The surface that the binder covers on this small protein, a MoaD/ThiS family member from Thermanaeromonas, joins exposed strands to neighbouring loops. It mixes aromatic and other nonpolar patches with a scattering of charged groups, most of them basic. Every structure and every binding outcome described here was computed, not measured.

The target's sequence is: MSTLKVDVRLYATLSKYSPAGGESRSFTMEVERGTTLAQLYEILRIPPGEIKQAFINGRRVEEDYVLQDKDEIGVFPPVAGG

The binder is a 64-residue helical minibinder, which starts as: SPLARMSEDELEDLIGRMVGRALRRARRRARRNPGVSEEELERIMWRIYQRITRRLKAAYAAAQ

A model of the two together, with the target as the first chain:
Amino acid sequence: MSTLKVDVRLYATLSKYSPAGGESRSFTMEVERGTTLAQLYEILRIPPGEIKQAFINGRRVEEDYVLQDKDEIGVFPPVAGG
Amino acid sequence: SPLARMSEDELEDLIGRMVGRALRRARRRARRNPGVSEEELERIMWRIYQRITRRLKAAYAAAQ
């Protein structure tokens, strides 16, 4: 069994998908080694159309990015008007 | 201008790099200021993302 811990921050309207019920927009998750960003979204039950971009370590990442231990992930929704 | 020659994918990469850099700077400043709440930091980071995204997209469109 091999798990990783990642830190997730859900911005703006995405905070409603926080496991803490919206009290904290930043939380730690355990995921299995080999988990992709797309699979993380499925675990959090975030609909694909509500996500615009994600950032890890200051770099934009795509949904096929394989999570690494202690990644700090910021997830952003579309900006109003675009 | 460099913006005029960019593809839309290259623009998104530029936005990502600039947003990422600005978010790191904002986090460092918040760590040095214990009066900044998590909610305030979240609002600051959201505003940074919006501002950079809107400015670069507008500049890109004007350069086309």
């Amino acid at each position: 069994m091999s798990t990783l811990k990642v830190d997730v921050r859900l911005y703006a309207t995405l905070s409603k998908y926080s496991p803490a019920g919206g009290e904290s927009r930043s939380f730690t998750m355990e995921v299995e080694r080999g988990t992709t960003l797309a699979q993380l979204y499925e675990i959090l039950r975030i609909p694909p159309g509500e996500i615009k971009q994600a950032f890890i370590n200051g770099r934009r990442v795509e949904e096929d990015y394989v999570l690494q231990d202690k990644d700090e992930i910021g997830v952003f929704p579309p900006v109003a008007g675009g | 201008s460099p913006l005029a020659r960019m593809s839309e994918d290259e623009l998104e990469d530029l936005i990502g790099r600039m947003v990422g850099r600005a978010l790191r700077r904002a986090r460092r400043r918040a760590r040095r200021n214990p009066g900044v709440s998590e909610e305030e930091l979240e609002r600051i980071m959201w505003r940074i993302y919006q501002r950079i995204t809107r400015r670069l997209k507008a500049a890109y469109a004007a350069a086309q």

On the target, Y11, A12, F55, F76, P77 and V79 supply much of the nonpolar surface, R9, R25, K52 and R60 supply positive charge, and E72 supplies negative charge. Two binder helices cover them. From helix 1, V19 packs on F55, L23 on F76 and R24 on G58, while R27 pairs with E72. From helix 2, E38 and E42 pair with R9 and R25, and M45, W46 and Y49 cover the nonpolar patch. This starting binder is the first reference.

The first design combines E12V, D13Q and W46A. With E12V+D13Q+W46A, the binder likely ranks below the reference, which stays unchanged. In the reference, E12 hydrogen-bonds to Q53, D13 forms a salt bridge with R60, and W46 packs on A12, F76 and P77. The variant has no reliably modelled pose, so its new contacts cannot be read. Loss of charge and of a large aromatic may both contribute, but the three effects cannot be separated.

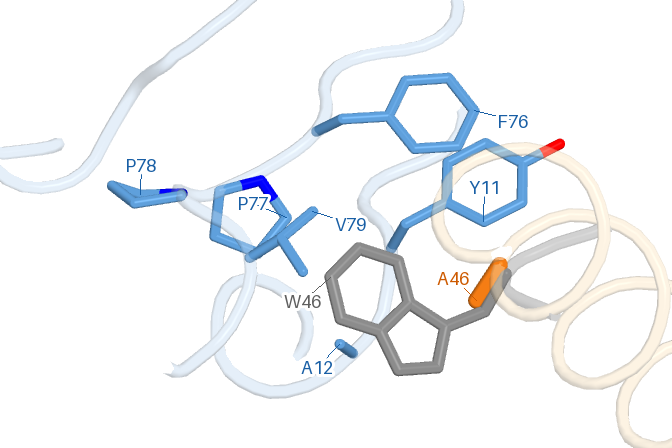
W46A, with the old side chain in gray, the new one in orange and target residues, including A12, F76 and P77, in blue. Only one of the repeated predictions is pictured each time, with dashes for its possible hydrogen bonds; the text goes by what most predictions agree on, which may be fewer bonds.

The next design changes three helix 2 residues: L41E, M45F and W46I. Once L41E+M45F+W46I is made, the binder is predicted to grip the target more loosely than the reference does, so none of these mutations is kept. L41 has only slight contact with the target's R9, M45 packs on Y11, and W46 covers A12, F76 and P77. The placement of the replacements is uncertain. Isoleucine is smaller than tryptophan and not aromatic, a possible cost, though the result belongs to all three together.

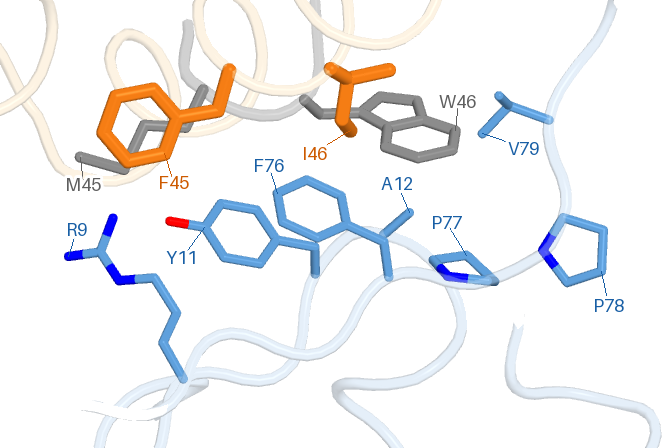
W46I and M45F near the target's Y11, A12, F76 and P77.

V19A, E42W and Y49F are then tried together. With V19A+E42W+Y49F in place, predicted binding falls, and the reference stands. V19 had packed on F55, E42 had packed on Y11 and R25 and formed a salt bridge with R25, and Y49 had packed on F55, F76 and V79. No dependable new contacts are modelled. Tryptophan cannot replace glutamate's negative charge beside R25, which probably hurts, but the smaller V19A and the hydroxyl lost in Y49F may matter too.

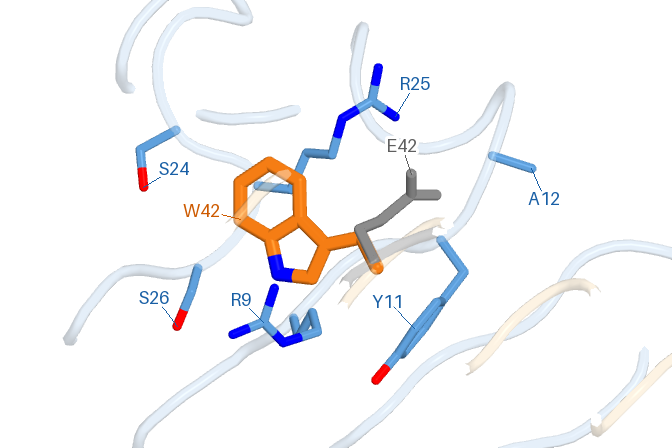
E42W beside the target's R9, Y11 and R25.

A single mutation, G20N, comes next on helix 1. The interface score for G20N against the target is likely worse than that of the reference, so glycine stays. G20 lies close to F55 and G58 on the target, touching them only lightly. Asparagine brings a larger, polar side chain, and a plausible reading is that this spot has little room for it. The variant's own pose is too uncertain to confirm that.

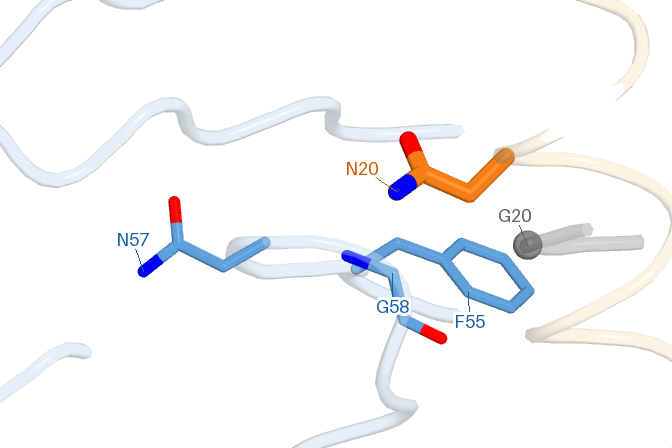
G20N near the target's F55, N57 and G58.

L23W enlarges a nonpolar residue on the same helix. Variant L23W behaves in the predictions as a binder equivalent to the reference, and it is not carried forward. L23 packs on F76. W23 keeps that contact and adds packing on Y11, G58 and G74. Both side chains are nonpolar, which suits F76, but the wider contact brings no clear predicted gain.

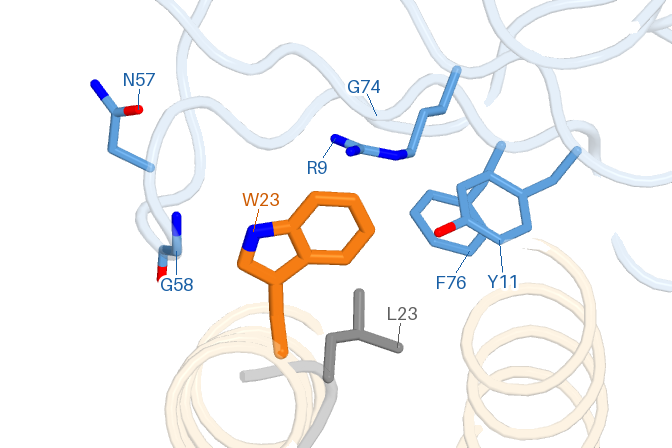
L23W near the target's Y11, G58, G74 and F76.

The following design joins R24K on helix 1 with Q50N and K57M on helix 2. With R24K+Q50N+K57M, the binder likely ranks below the reference, which is retained. R24 had packed on G58 and Q50 on V79, while K57 sat near K52, a target residue of like charge. The new side chains have no trustworthy placement. Lysine and asparagine are shorter than the residues they replace, so reduced reach is one possible cause, but no single mutation can be blamed.

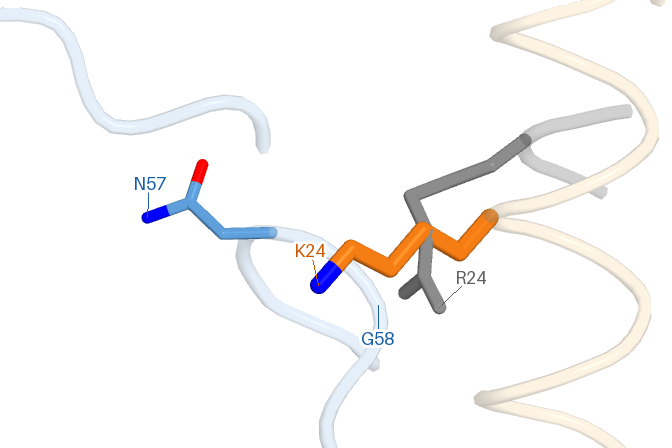
R24K near the target's N57 and G58.

E12D, M45E and I52N are made together. Once E12D+M45E+I52N is made, the binder is predicted to grip the target about as tightly as the reference does, and the reference is kept. D12 exchanges the hydrogen bond to Q53 for a salt bridge with K52. E45 still packs on Y11 and adds a salt bridge with R9 and a hydrogen bond to Y11. Residue 52 has no steady target contact before or after. Elsewhere, Q50 loses its packing on V79 and R54 its hydrogen bond to the backbone of A80. These losses may offset the new polar contacts.

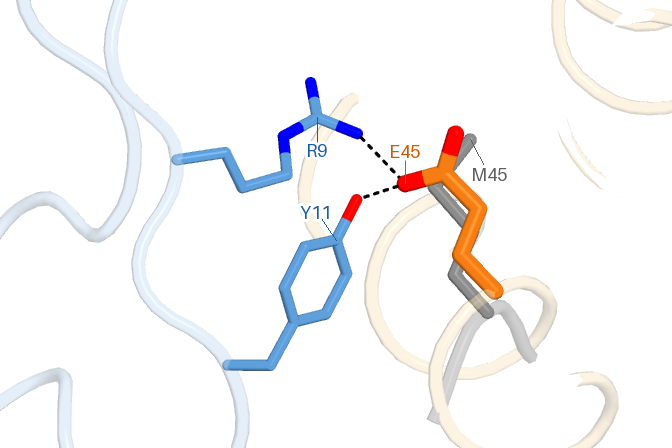
M45E near the target's R9 and Y11.

D13R reverses the charge of one helix 1 residue. With D13R in place, predicted binding rises, and the design becomes the new reference. D13 had formed a salt bridge with R60; R13 gives that up and only grazes the same residue. R24 gains packing on R59, while Q50 loses packing on V79. Arginine beside arginine would not be expected to help, so these contacts do not adequately explain the gain.

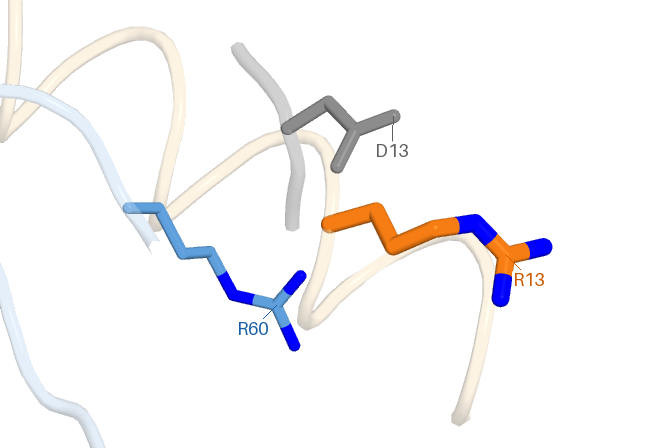
D13R beside the target's R60.

With R13 now in place, G16D, G20Q and E42Y are added. The interface score for G16D+G20Q+E42Y against the target is likely far worse than that of the reference, so all three are dropped. G16 lightly touches Q53, F55 and R60, and G20 touches F55 and G58. E42 packs on R9, Y11 and R25 and forms salt bridges with both arginines. The new pose is unreliable. Tyrosine lacks glutamate's charge, and the glycine replacements are bulkier; any of these changes could contribute.

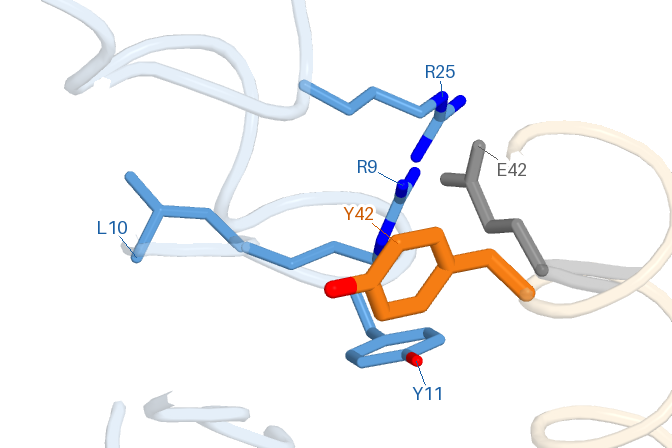
E42Y near the target's R9, Y11 and R25.

E42D tests the same position alone, keeping the charge but shortening the side chain. Variant E42D behaves in the predictions as a compromised binder, and E42 remains in the reference. D42 keeps a salt bridge with R9 and packing on R25, but loses the salt bridge with R25 and the packing on R9 and Y11. R24 also loses its packing on R59. The shorter acid probably cannot serve both arginines as well as glutamate does.

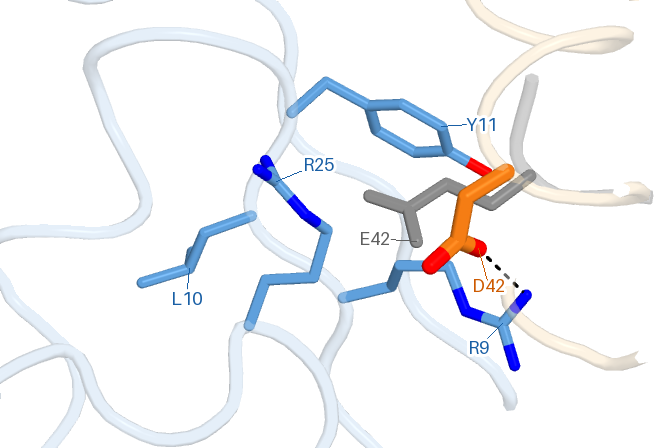
E42D near the target's R9, Y11 and R25.

I15Y places an aromatic on helix 1. With I15Y, the binder likely ranks far below the reference, which does not change. I15 only brushes Q53 on the target. Tyrosine is larger and carries a polar hydroxyl, so it may fit poorly here, but without a dependable pose the cause stays open.

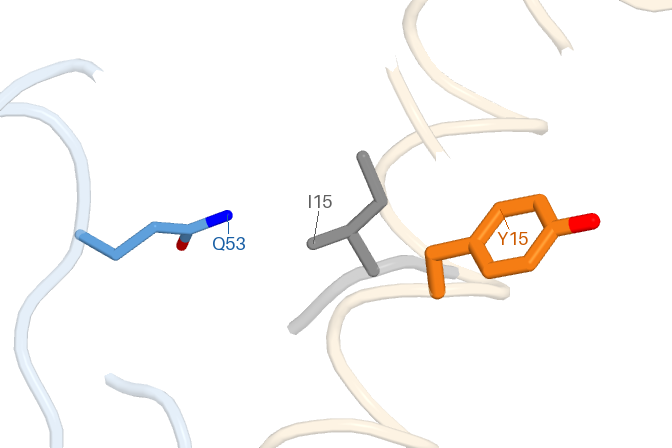
I15Y near the target's Q53.

K57W removes a positive charge near the end of helix 2. Once K57W is made, the binder is predicted to grip the target about as tightly as the reference does, and K57 is kept. K57 had sat near K52, a like-charged neighbour on the target. W57 removes that repulsion but finds no steady target contact of its own, which fits a result with little change.

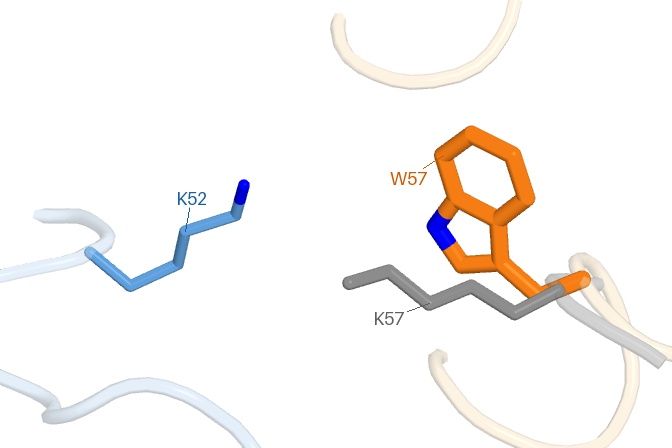
K57W near the target's K52.

G20E returns to the helix 1 glycine, this time with an acid. With G20E in place, predicted binding falls sharply, so G20 stays. The glycine's light contacts with F55 and G58 give way to a side chain whose position is not reliably modelled. Glutamate is much larger than glycine, and its bulk likely counts against it, even with the target's R59 and R60 nearby.

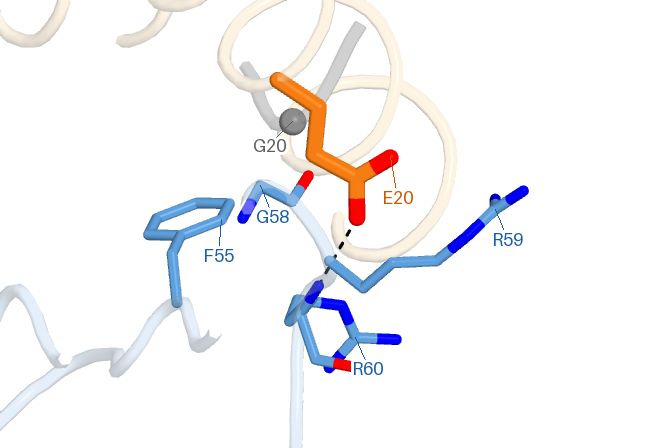
G20E near the target's F55, G58, R59 and R60.

A22G, M45F and K57R are introduced together. The interface score for A22G+M45F+K57R against the target is likely better than that of the reference, and all three mutations join R13 in the new reference. F45 keeps the packing on Y11 that M45 had, now with an aromatic ring. R57 remains near like-charged K52 but also packs on G82. Residue 22 has no steady target contact in either form. The aromatic ring and the added packing may help, but the gain cannot be assigned to one mutation.

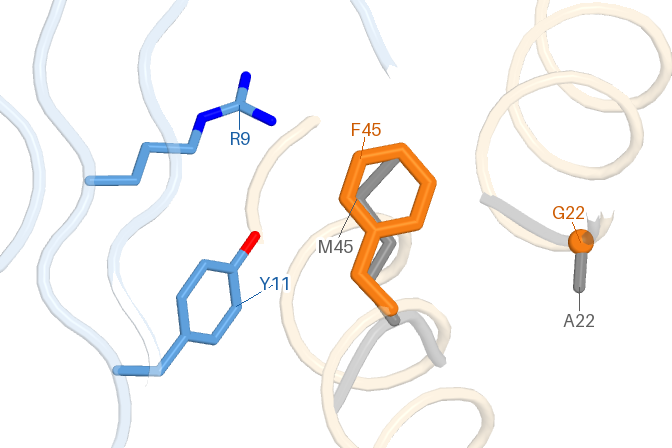
M45F and A22G, with the target's R9 and Y11.

R13I, R24Y and Y49W follow as a set. Variant R13I+R24Y+Y49W behaves in the predictions as a badly compromised binder, and none of it is carried forward. R13 barely meets R60. R24 packs on G58 and R59 and hydrogen-bonds to the backbone of G58, despite the like charge of R59. Y49 packs on Q53, F76 and V79 and hydrogen-bonds to the backbone of P77. No replacement is placed with confidence. Tryptophan's greater bulk may not suit Y49's site, but the mutations were not separated.

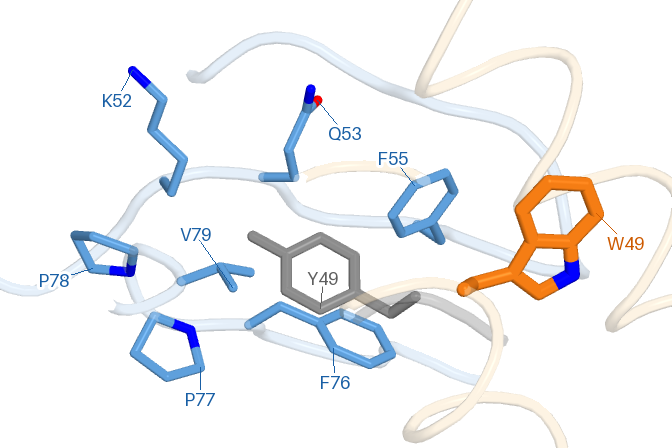
Y49W near the target's Q53, F76, P77 and V79.

W46R puts a charge where the large aromatic had been. With W46R, the binder likely ranks far below the reference, so W46 stays. W46 packs on Y11, A12, F76 and P77, a largely nonpolar patch. Arginine is charged and lacks the aromatic ring, so it is probably a poor substitute there, although its modelled position is unreliable.

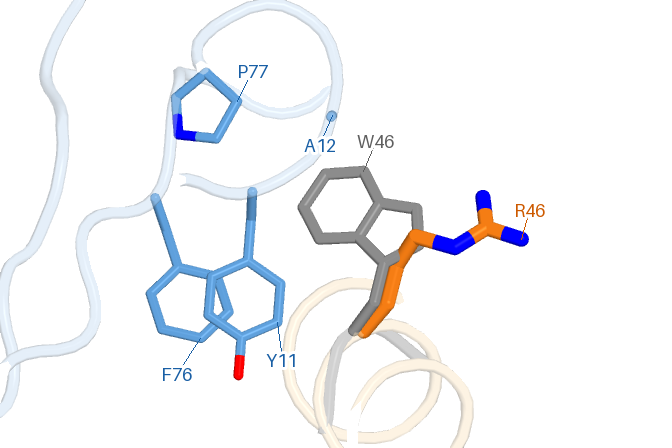
W46R near the target's Y11, A12, F76 and P77.

M18R changes a helix 1 residue away from the target. Once M18R is made, the binder is predicted to grip the target more tightly than the reference does, and R18 is carried forward. Neither M18 nor R18 makes a steady target contact, so the contacts offer no explanation. An effect on the binder itself is possible, but nothing here shows one.

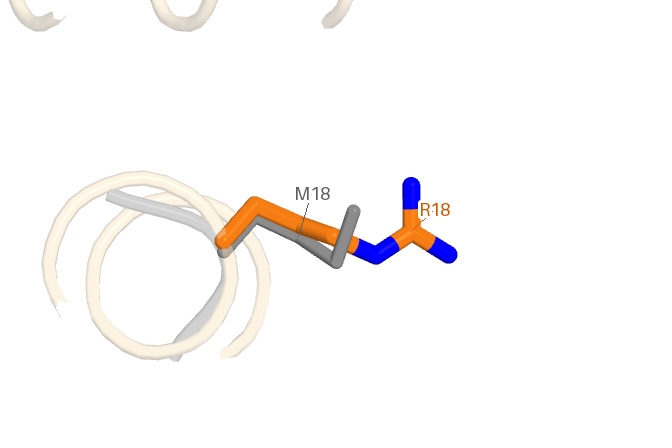
M18R, with no target residue close enough to be drawn.

E38Q, E42D and R54F are made on helix 2. With E38Q+E42D+R54F in place, predicted binding falls far below the reference, and the three are rejected. Q38 loses the salt bridge with R9 and barely touches it. D42 pairs with R9 and hydrogen-bonds to S26, but gives up its salt bridge with R25 and its packing on R9, Y11 and R25. F54 loses the packing on V79. R27 now lies near like-charged R9, and Y49 no longer packs on Q53. Weaker charge pairing is a likely contributor, within a combined result.

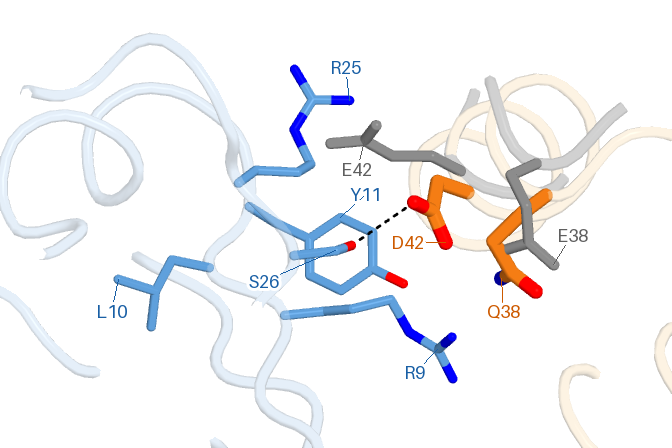
E42D and E38Q near the target's R9, Y11, R25 and S26.

The overall best is therefore the reference carrying D13R, M18R, A22G, M45F and K57R, predicted to bind far better than the starting binder: SPLARMSEDELERLIGRRVGRGLRRARRRARRNPGVSEEELERIFWRIYQRITRRLRAAYAAAQ

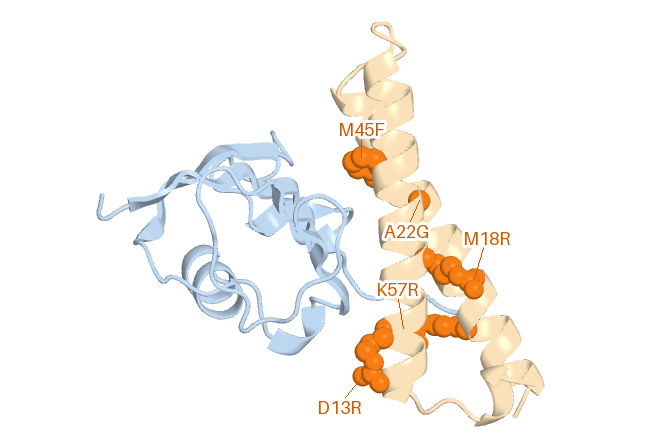
The whole final complex, with the target in pale blue, the binder in pale orange and the side chains that differ from the start as orange spheres.

For this target, the predictions favor a nonpolar core flanked by well-placed charges. W46 should stay a large aromatic over Y11, A12, F76 and P77: arginine alone is strongly disfavored, and alanine and isoleucine appear only in weaker combinations. Y49 seems best left as tyrosine, though its replacements were never tested alone. At 23, leucine and tryptophan both serve F76. At 45, phenylalanine belongs to one weaker and one stronger combination, so its value depends on context or partners.

E42 wants both negative charge and glutamate's length, to reach R9 and R25; even aspartate alone is predicted to be worse. E38 opposite R9 and R27 opposite E72 are sensible pairings to preserve, though neither was tested in isolation. G20 should remain small, since asparagine and glutamate each weaken predicted binding alone, and I15 should not become tyrosine. Position 57 tolerates tryptophan. Arginine is favored at 13 and 18 for reasons the contacts do not reveal, a reminder that counting visible interactions is not enough to predict the better binder.